A methionine on a strand, with phenylalanine and leucine side chains on a nearby loop, gave this site its greasy character. The target was a DUF4160 domain-containing protein from Actinomycetes, possibly a single domain of it.

Target: MGRRRVRRLTVASDRYLWSVSPNDTAPAVHLRKEGSRGELVVTFELGPGRFGPDGLLPSGMLMRTDGQVLNLNEPGVVRALLDQALAGGWAADDPTRTTLDGWDFFDAASIRP

Starting design: SREEMLEYLLPNEDRIEAAADEALRRARAADADADEDDDDDDGRRSRRYYYYYQEYNMLRYIIRELRRFRRARA

Co-folded model of the target and the binder:
């Protein structure tokens, strides 16, 4: 397993650590609130109409058939995914690994400023 | 595969062209705004135009590949 760069995202007074895990079938964003034990994994399972890095797309980029794109390396995208998970009830201090389907958040993340 | 992706995208070429235009528009707006972005990593406050230009360039490449793909199927 290769080393992944861990990056920081500051939301008000909270700090989150995040990284993108490459995967040929399901790229994912891993997030953890600094000082908390919970882990959030937002997965993007690839398939018909849901494309990821494979020949045409660079690493970390996702695309749907209508031409909409997400770049998982973009902090604003990751912030939007985090906001959706928190709004959906993710509890960062729950010492479990929560896995969410990132395609459910694709539209919201695409509208980042 | 590449060919499978192109087959799925081909009926939506017009939408993909519009997406490329929007990405370029956003890149130019971000560049002109020279904004402060408090949610990003340290020292990367003005990188939004970079991500929009990456998206634009990728979509242009895909449009060129779709046009080649359509011609090959004619």
């Amino acid at each position: 397993m290769g080393r992944r760069r861990v990056r920081r995202l500051t939301v008000a007074s909270d700090r989150y650590l995040w990284s993108v895990s490459p995967n040929d079938t399901a790229p994912a964003v891993h997030l953890r609130k600094e000082g908390s034990r919970g882990e959030l994994v937002v997965t993007f399972e690839l398939g018909p109409g849901r494309f990821g890095p494979d020949g045409l797309l660079p690493s970390g980029m996702l695309m749907r058939t209508d031409g909409q794109v997400l770049n998982l390396n973009e902090p604003g995208v990751v912030r939007a995914l985090l906001d959706q998970a928190l709004a959906g009830g993710w509890a960062a201090d729950d010492p479990t690994r929560t896995t969410l389907d990132g395609w459910d958040f694709f539209d919201a993340a695409s509208i980042r400023p | 595969s590449r060919e499978e992706m192109l087959e799925y995208l081909l009926p939506n070429e017009d939408r993909i062209e519009a997406a490329a235009d929007e990405a370029l528009r956003r890149a130019r707006a971000a560049d002109a705004d020279a904004d402060e972005d408090d949610d990003d990593d340290d020292g990367r406050r003005s990188r939004r135009y970079y991500y929009y230009y990456q998206e634009y360039n990728m979509l242009r490449y895909i449009i060129r590949e779709l046009r080649r793909f359509r011609r090959a199927r004619a």

The starting design, a 74-residue helical minibinder, was the first lead, and every substitution was made in the binder. All structures and binding outcomes were computed, not measured.

## Variant 1

Ile16→Asn, Asp42→Glu and Arg48→Leu came first. Ile16 in helix 2 had rested on target Met63, loop residue Asp42 had grazed target Arg8, and Arg48 in helix 3 had hydrogen-bonded to the target's Pro113 backbone. According to the model, binding likely fell sharply. No reliable pose emerged, but leucine cannot make arginine's side-chain hydrogen bond, and asparagine suits methionine poorly.

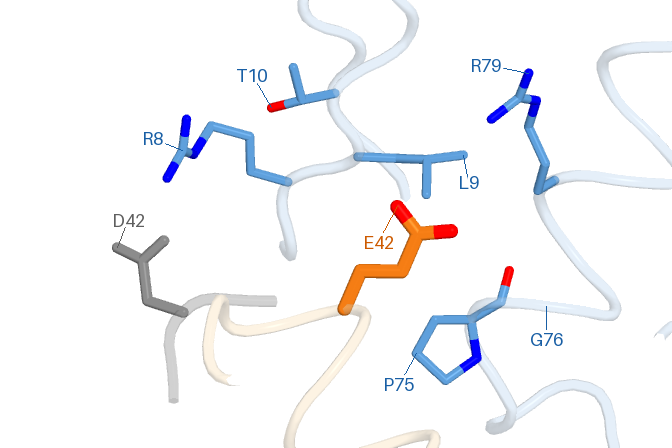
Asp42→Glu, overlaid on the lead's pose near target Arg8, Thr10 and Arg79, with the old side chain gray, the new orange and the target blue. Each close-up shows one of several predicted models, with close polar atoms joined by dashes; some don't hold up in repeat predictions, and the text doesn't count them.

## Variant 2

Leu6→Thr, Arg15→Gln and Leu59→Gly changed one residue per helix, previously touching target Leu56, Asp66 and Val69, respectively. With these in place, predicted binding was far weaker than for the current lead. The pose was uncertain; glycine may have both removed packing and loosened helix 3.

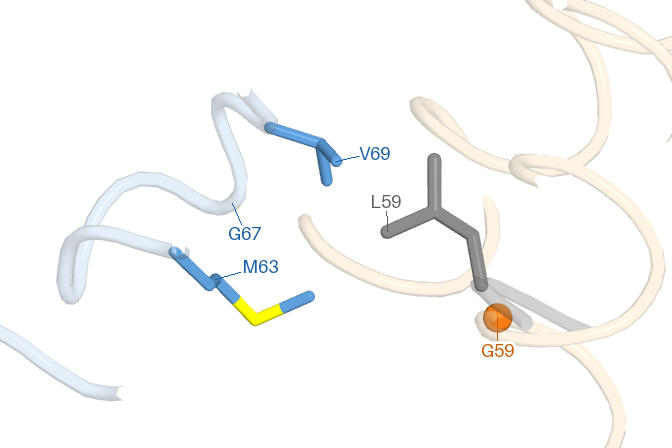
Leu59→Gly beside target Met63, Gly67 and Val69.

## Variant 3

Met5→Phe, Asp39→Asn and Leu59→Asp followed. Met5 in helix 1 had lain against target Phe51, Leu56 and Leu57, Asp39 had brushed target Thr10, and Leu59 had covered target Val69. Compared with the current lead, the trio produced looser predicted binding, without a dependable pose. Placing a charge against valine was one plausible cost.

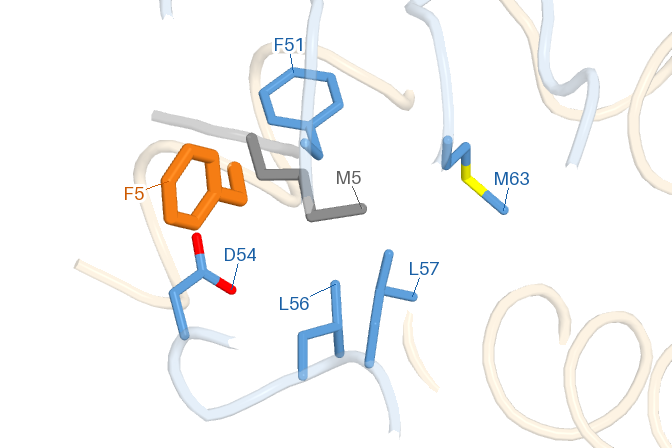
Met5→Phe among target Phe51, Leu56 and Leu57.

## Variant 4

Leu9→Val and Glu55→Asp accompanied Asp39→Phe, which altered the light contact with target Thr10. Leu9 had touched target Phe51, Met63 and Thr65, while Glu55 in helix 3 had packed against target Val69 and formed a salt bridge with target Arg112. This form was predicted to grip much less tightly. Its placement was unresolved, but the shorter side chains at 9 and 55 may have fallen short of their partners.

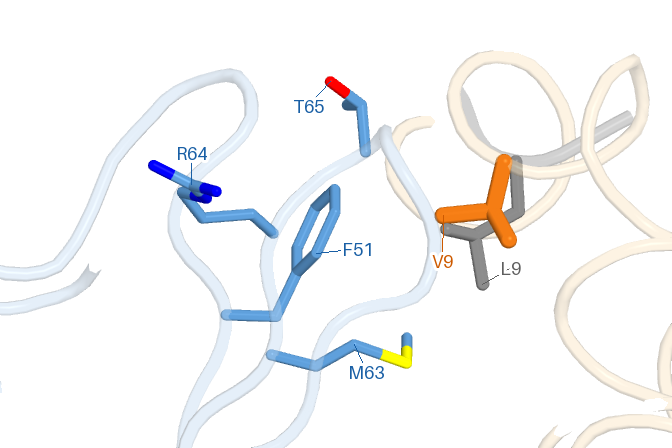
Leu9→Val near target Phe51, Met63 and Thr65.

## Variant 5

Tyr51→Asp, Glu55→Lys and Ile62→Phe all lay in helix 3. Tyr51 had rested on target Glu74 and Pro75, Glu55 had paired with target Arg112, and Ile62 had met target Met63. The model suggested a large loss of binding and gave no trustworthy pose. Both new charges could have faced like charges on the target.

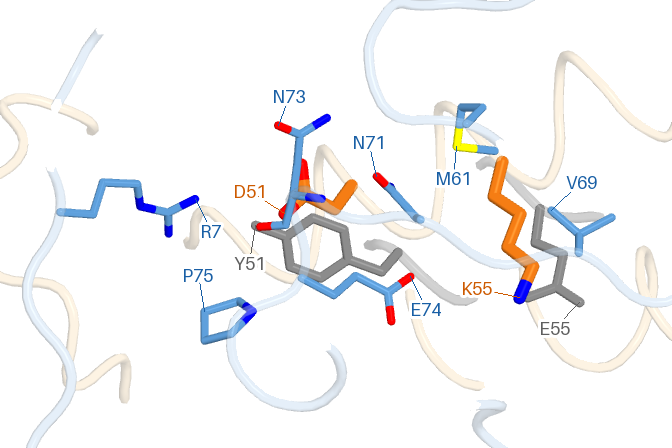
Tyr51→Asp and Glu55→Lys with target Val69, Glu74 and Pro75.

## Variant 6

Asn12→Glu, Asp40→Asn and Asp42→Ser changed loops. Asn12 had hydrogen-bonded to the target's Thr65 backbone, Asp40 had lacked a steady partner, and Asp42 had skimmed target Arg8. With these present, modelled binding was weaker. Glu12 only grazed target Thr65 and Asp66, and neither other new residue held a contact. Glutamate cannot donate asparagine's hydrogen bond and may have been repelled by Asp66.

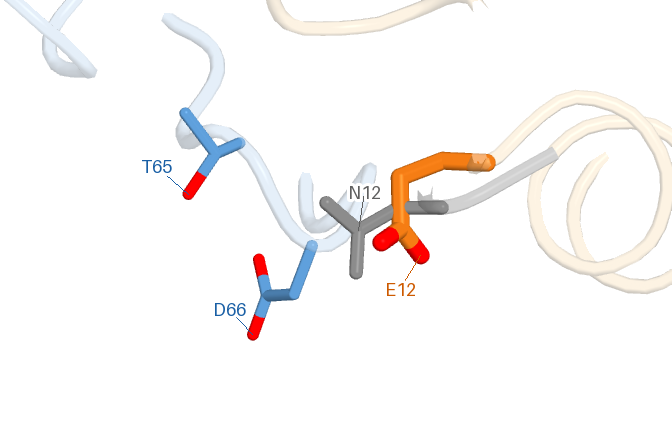
Asn12→Glu beside target Thr65 and Asp66.

## Variant 7

Arg2→Ala, Asp40→Gln and Glu55→Lys replaced, respectively, a contact with target Leu56, an unengaged loop residue and the partner of target Arg112. Against the current lead, they gave far looser predicted binding, with no credible pose. Charge reversal at 55, shared with variant 5, was the natural suspect.

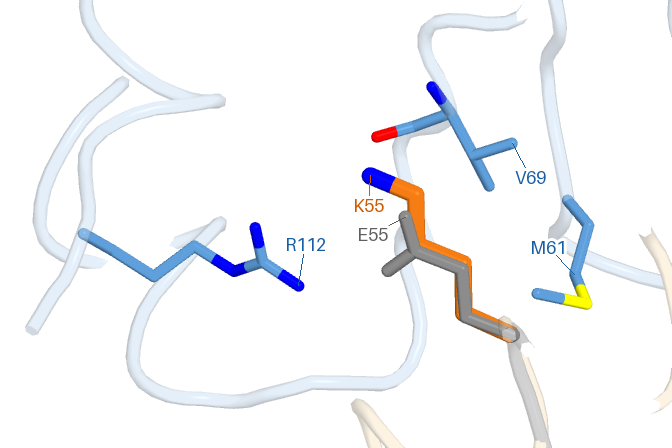
Glu55→Lys, overlaid on the lead's pose near target Val69 and Arg112.

## Variant 8

Arg26→Tyr, Arg44→Ile and Arg48→Glu removed positive charges. Arg26 had sat near the like-charged target Arg112, Arg44 had no regular contact, and Arg48 had bonded to target Pro113. This form was expected to hold less tightly. The pose was doubtful, but an acid beside Pro113, the chain's last residue, may have outweighed any relief of repulsion.

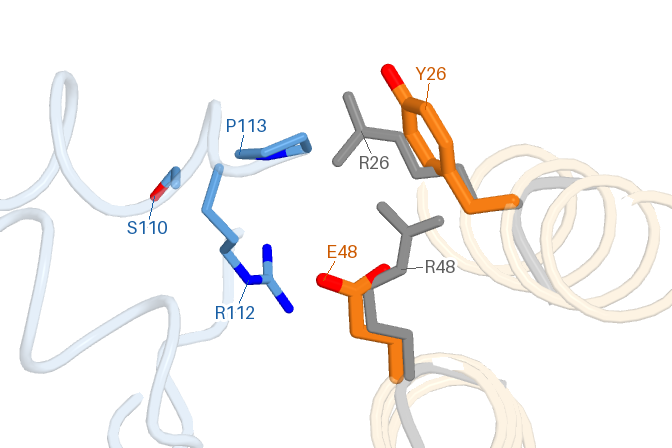
Arg26→Tyr and Arg48→Glu, overlaid on the lead's pose near target Arg112 and Pro113.

## Variant 9

Tyr8→Leu joined Ile16→Asn and Arg48→Leu. Tyr8 in helix 1 had leaned on target Pro48 and Phe51, and the others on target Met63 and Pro113. By the model's account, binding likely dropped steeply, and no pose was secure. The pair shared with variant 1 could have explained this without any harm from Leu8.

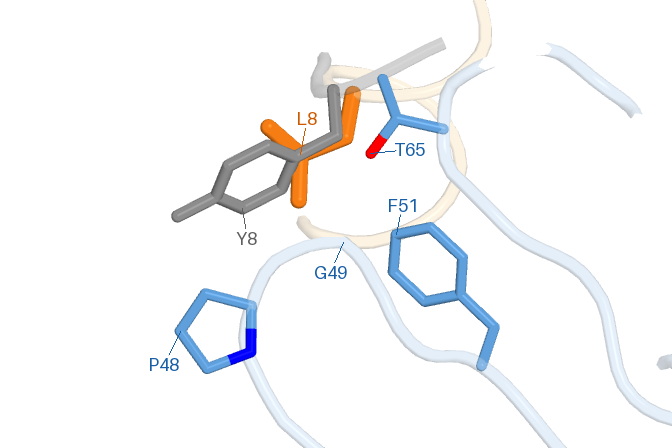
Tyr8→Leu near target Pro48, Gly49 and Phe51.

## Variant 10

Asp40→Gln, Arg48→Lys and Glu65→Ile came next. Asp40 had been unpartnered, Arg48 had bonded to target Pro113, and Glu65 in helix 3 had grazed target Leu56. With these in place, predicted binding stayed about the same, and the lead was kept. Gln40 brushed target Thr10, and Ile65 still only skimmed Leu56. Lys48 retained the hydrogen bond, suggesting that another positive donor could serve here.

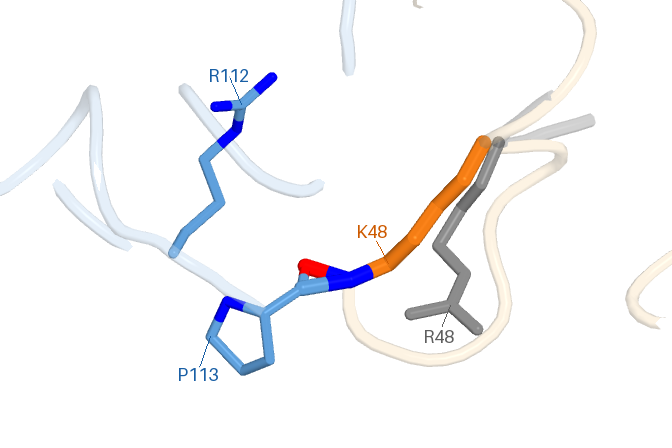
Arg48→Lys beside target Arg112 and Pro113.

## Variant 11

Ala32→Arg, Asp41→His and Met58→Ala were combined. Ala32 had no steady contact, Asp41 had brushed target Arg8, and Met58 in helix 3 had touched target Leu57, Pro58, Met61 and Val69. Relative to the current lead, they produced tighter predicted binding, and all were carried forward.

Arg32 stayed unengaged, His41 grazed target Thr10, and Ala58 kept only target Pro58 and Met61. Binder Ile62 now reached target Leu57, and binder Arg15 formed a salt bridge with target Asp66, although Asn12 lost its hydrogen bond. A smaller residue at 58 may have let the helix settle closer, but no variant isolated it.

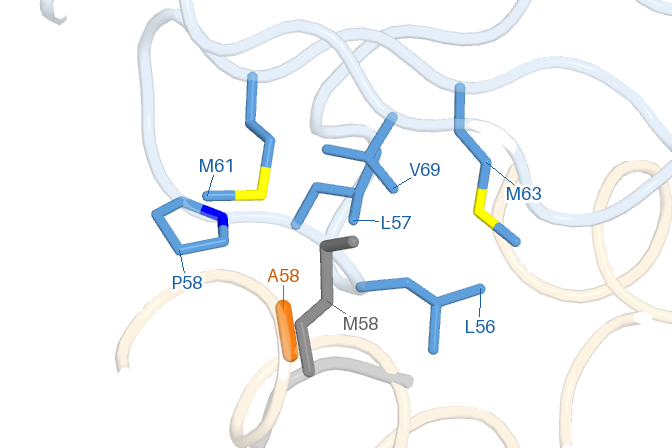
Met58→Ala among target Leu57, Pro58, Met61 and Val69.

## Variant 12

Ile16→Met, Leu59→Phe and Ile62→Leu reshaped residues that had all touched target Met63, with Leu59 also on target Val69 and Ile62 on target Leu57. This form was predicted to grip far less tightly, and its pose was unreliable. Since all remained hydrophobic, shape probably mattered too.

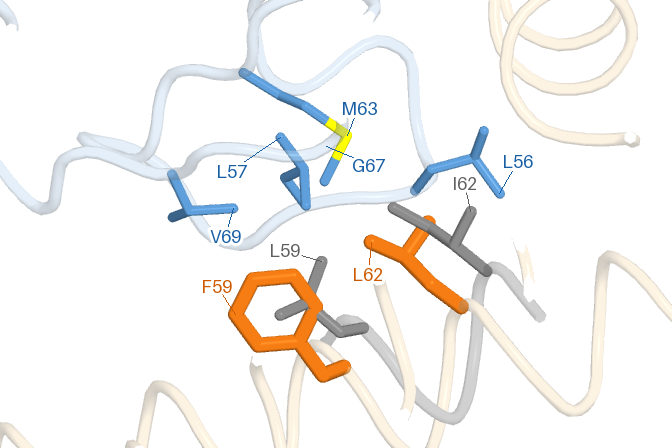
Leu59→Phe and Ile62→Leu near target Leu57, Met63 and Val69.

## Variant 13

Tyr8→Glu, Arg15→Leu and Ala19→Ser followed. Tyr8 had rested on target Pro48 and Phe51, Arg15 had paired with target Asp66, and Ala19 in helix 2 had grazed target Gly67. The model indicated that binding likely improved, so this became the current lead.

Glu8 preserved the packing and hydrogen-bonded to the target's Gly49 backbone, while Ser19 bonded to the target's Gly67 backbone. Leu15 touched Asp66 without a salt bridge, and Asn12 regained its bond to target Thr65. These backbone bonds may together have outweighed the lost charge pair.

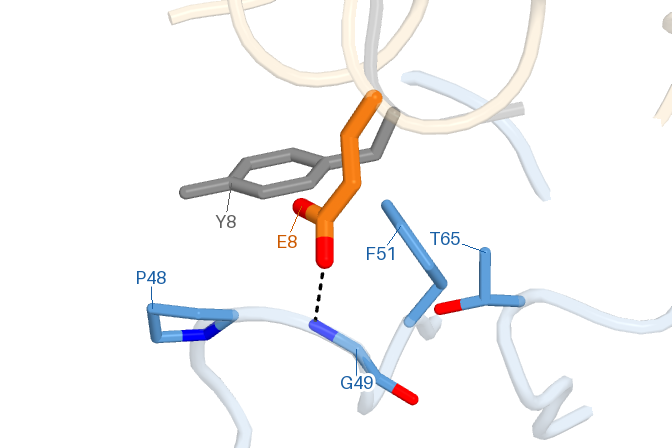
Tyr8→Glu beside target Pro48, Gly49 and Phe51.

## Variant 14

Ser19→Leu, Gln54→Val and Glu55→Tyr replaced polar partners of target Gly67, Asn71 and Arg112, respectively. With these installed, computed binding was weaker. Leu19 packed against target Gly67, Gln68 and Pro113, Val54 skimmed target Met61 and Asn71, and Tyr55 lay on target Val69 and Ile111. The added packing apparently could not repay the lost hydrogen bonds and salt bridge.

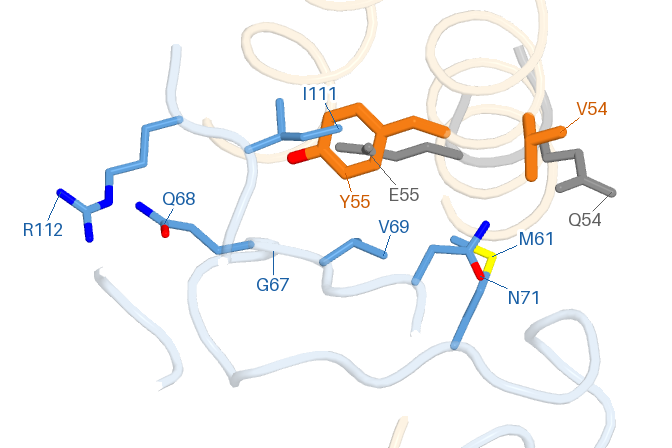
Gln54→Val and Glu55→Tyr near target Val69, Asn71, Ile111 and Arg112.

## Variant 15

Leu15→Ala came with Asp31→Leu and Asn57→Asp. Only Leu15 had held a steady contact, with target Asp66. Compared with the current lead, they gave roughly equivalent predicted binding and were not adopted. Ala15 still touched Asp66 and the others remained unengaged, suggesting that position 15 needed little bulk.

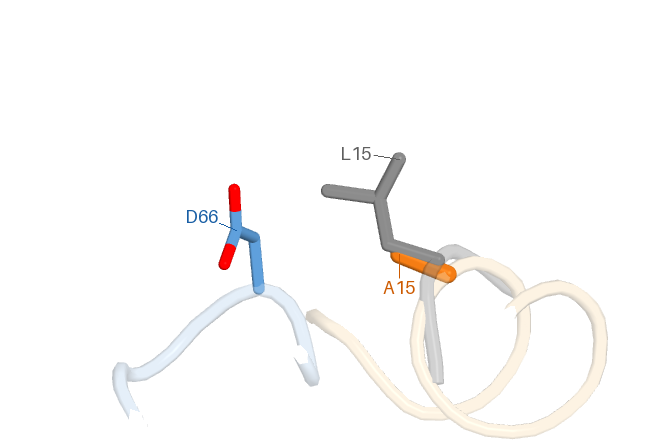
Leu15→Ala beside target Asp66.

## Variant 16

Arg2→Glu, Asp42→Glu and Arg48→Lys were made together. Arg2 and Arg48 had hydrogen-bonded to the target backbone at Gly55 and Pro113, and Asp42 had bonded through its own backbone to target Arg79. This form was modelled as gripping less tightly and was set aside. Glu2 packed against target Leu56, but all those bonds vanished, plausibly causing the decline. Unlike in variant 10, Lys48 lost its partner, so lysine's suitability seemed to depend on context.

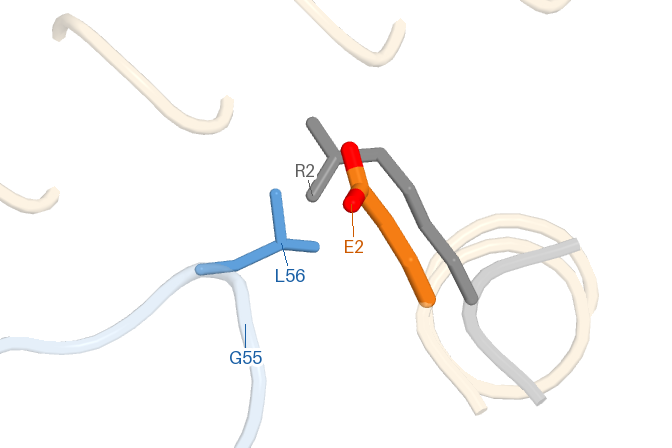
Arg2→Glu near target Gly55 and Leu56.

## What the target wanted

The best design was variant 13, predicted to bind far better than the start, with a confidently modelled interface. It carried Tyr8→Glu, Arg15→Leu, Ala19→Ser, Ala32→Arg, Asp41→His and Met58→Ala.

Final design: SREEMLEELLPNEDLIEASADEALRRARAADRDADEDDDDHDGRRSRRYYYYYQEYNALRYIIRELRRFRRARA

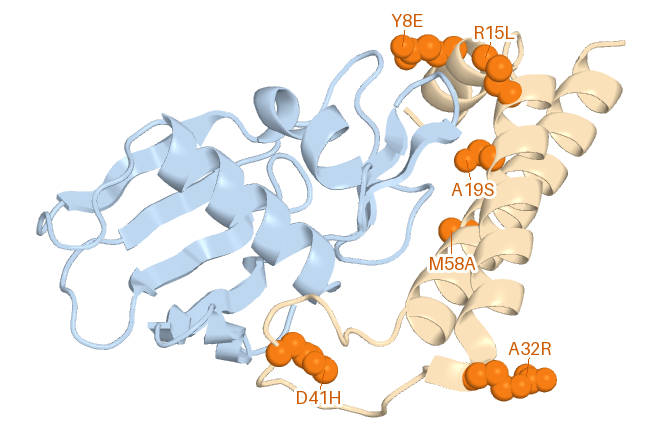
The final complex, with the target pale blue, the binder pale orange and the side chains that differ from the start as orange spheres.

Because substitutions always came in groups, each position's preference remained an inference. The predictions favored a fitted hydrophobic center: binder Met5, Leu9, Leu59 and Ile62 over target Phe51, Leu56, Leu57, Met63 and Val69, with a small Ala58 against target Pro58 and Met61.

Around it, they favored side chains able to hydrogen-bond to the target's backbone: Arg2 to Gly55, Glu8 to Gly49, Asn12 to Thr65, Ser19 to Gly67 and Arg48 to Pro113. Binder Gln54 bonded to target Asn71, Glu55 paired with target Arg112, and Tyr51 covered target Pro75. In the binder's loop, Asp39 and Asp40 formed salt bridges with target Arg7 and Arg15.

The predictions argued against shortening or reversing the acid at binder position 55, replacing Ile16, Leu59 or Ile62, putting leucine or glutamate at 48, and trading the polar rim for hydrophobic bulk.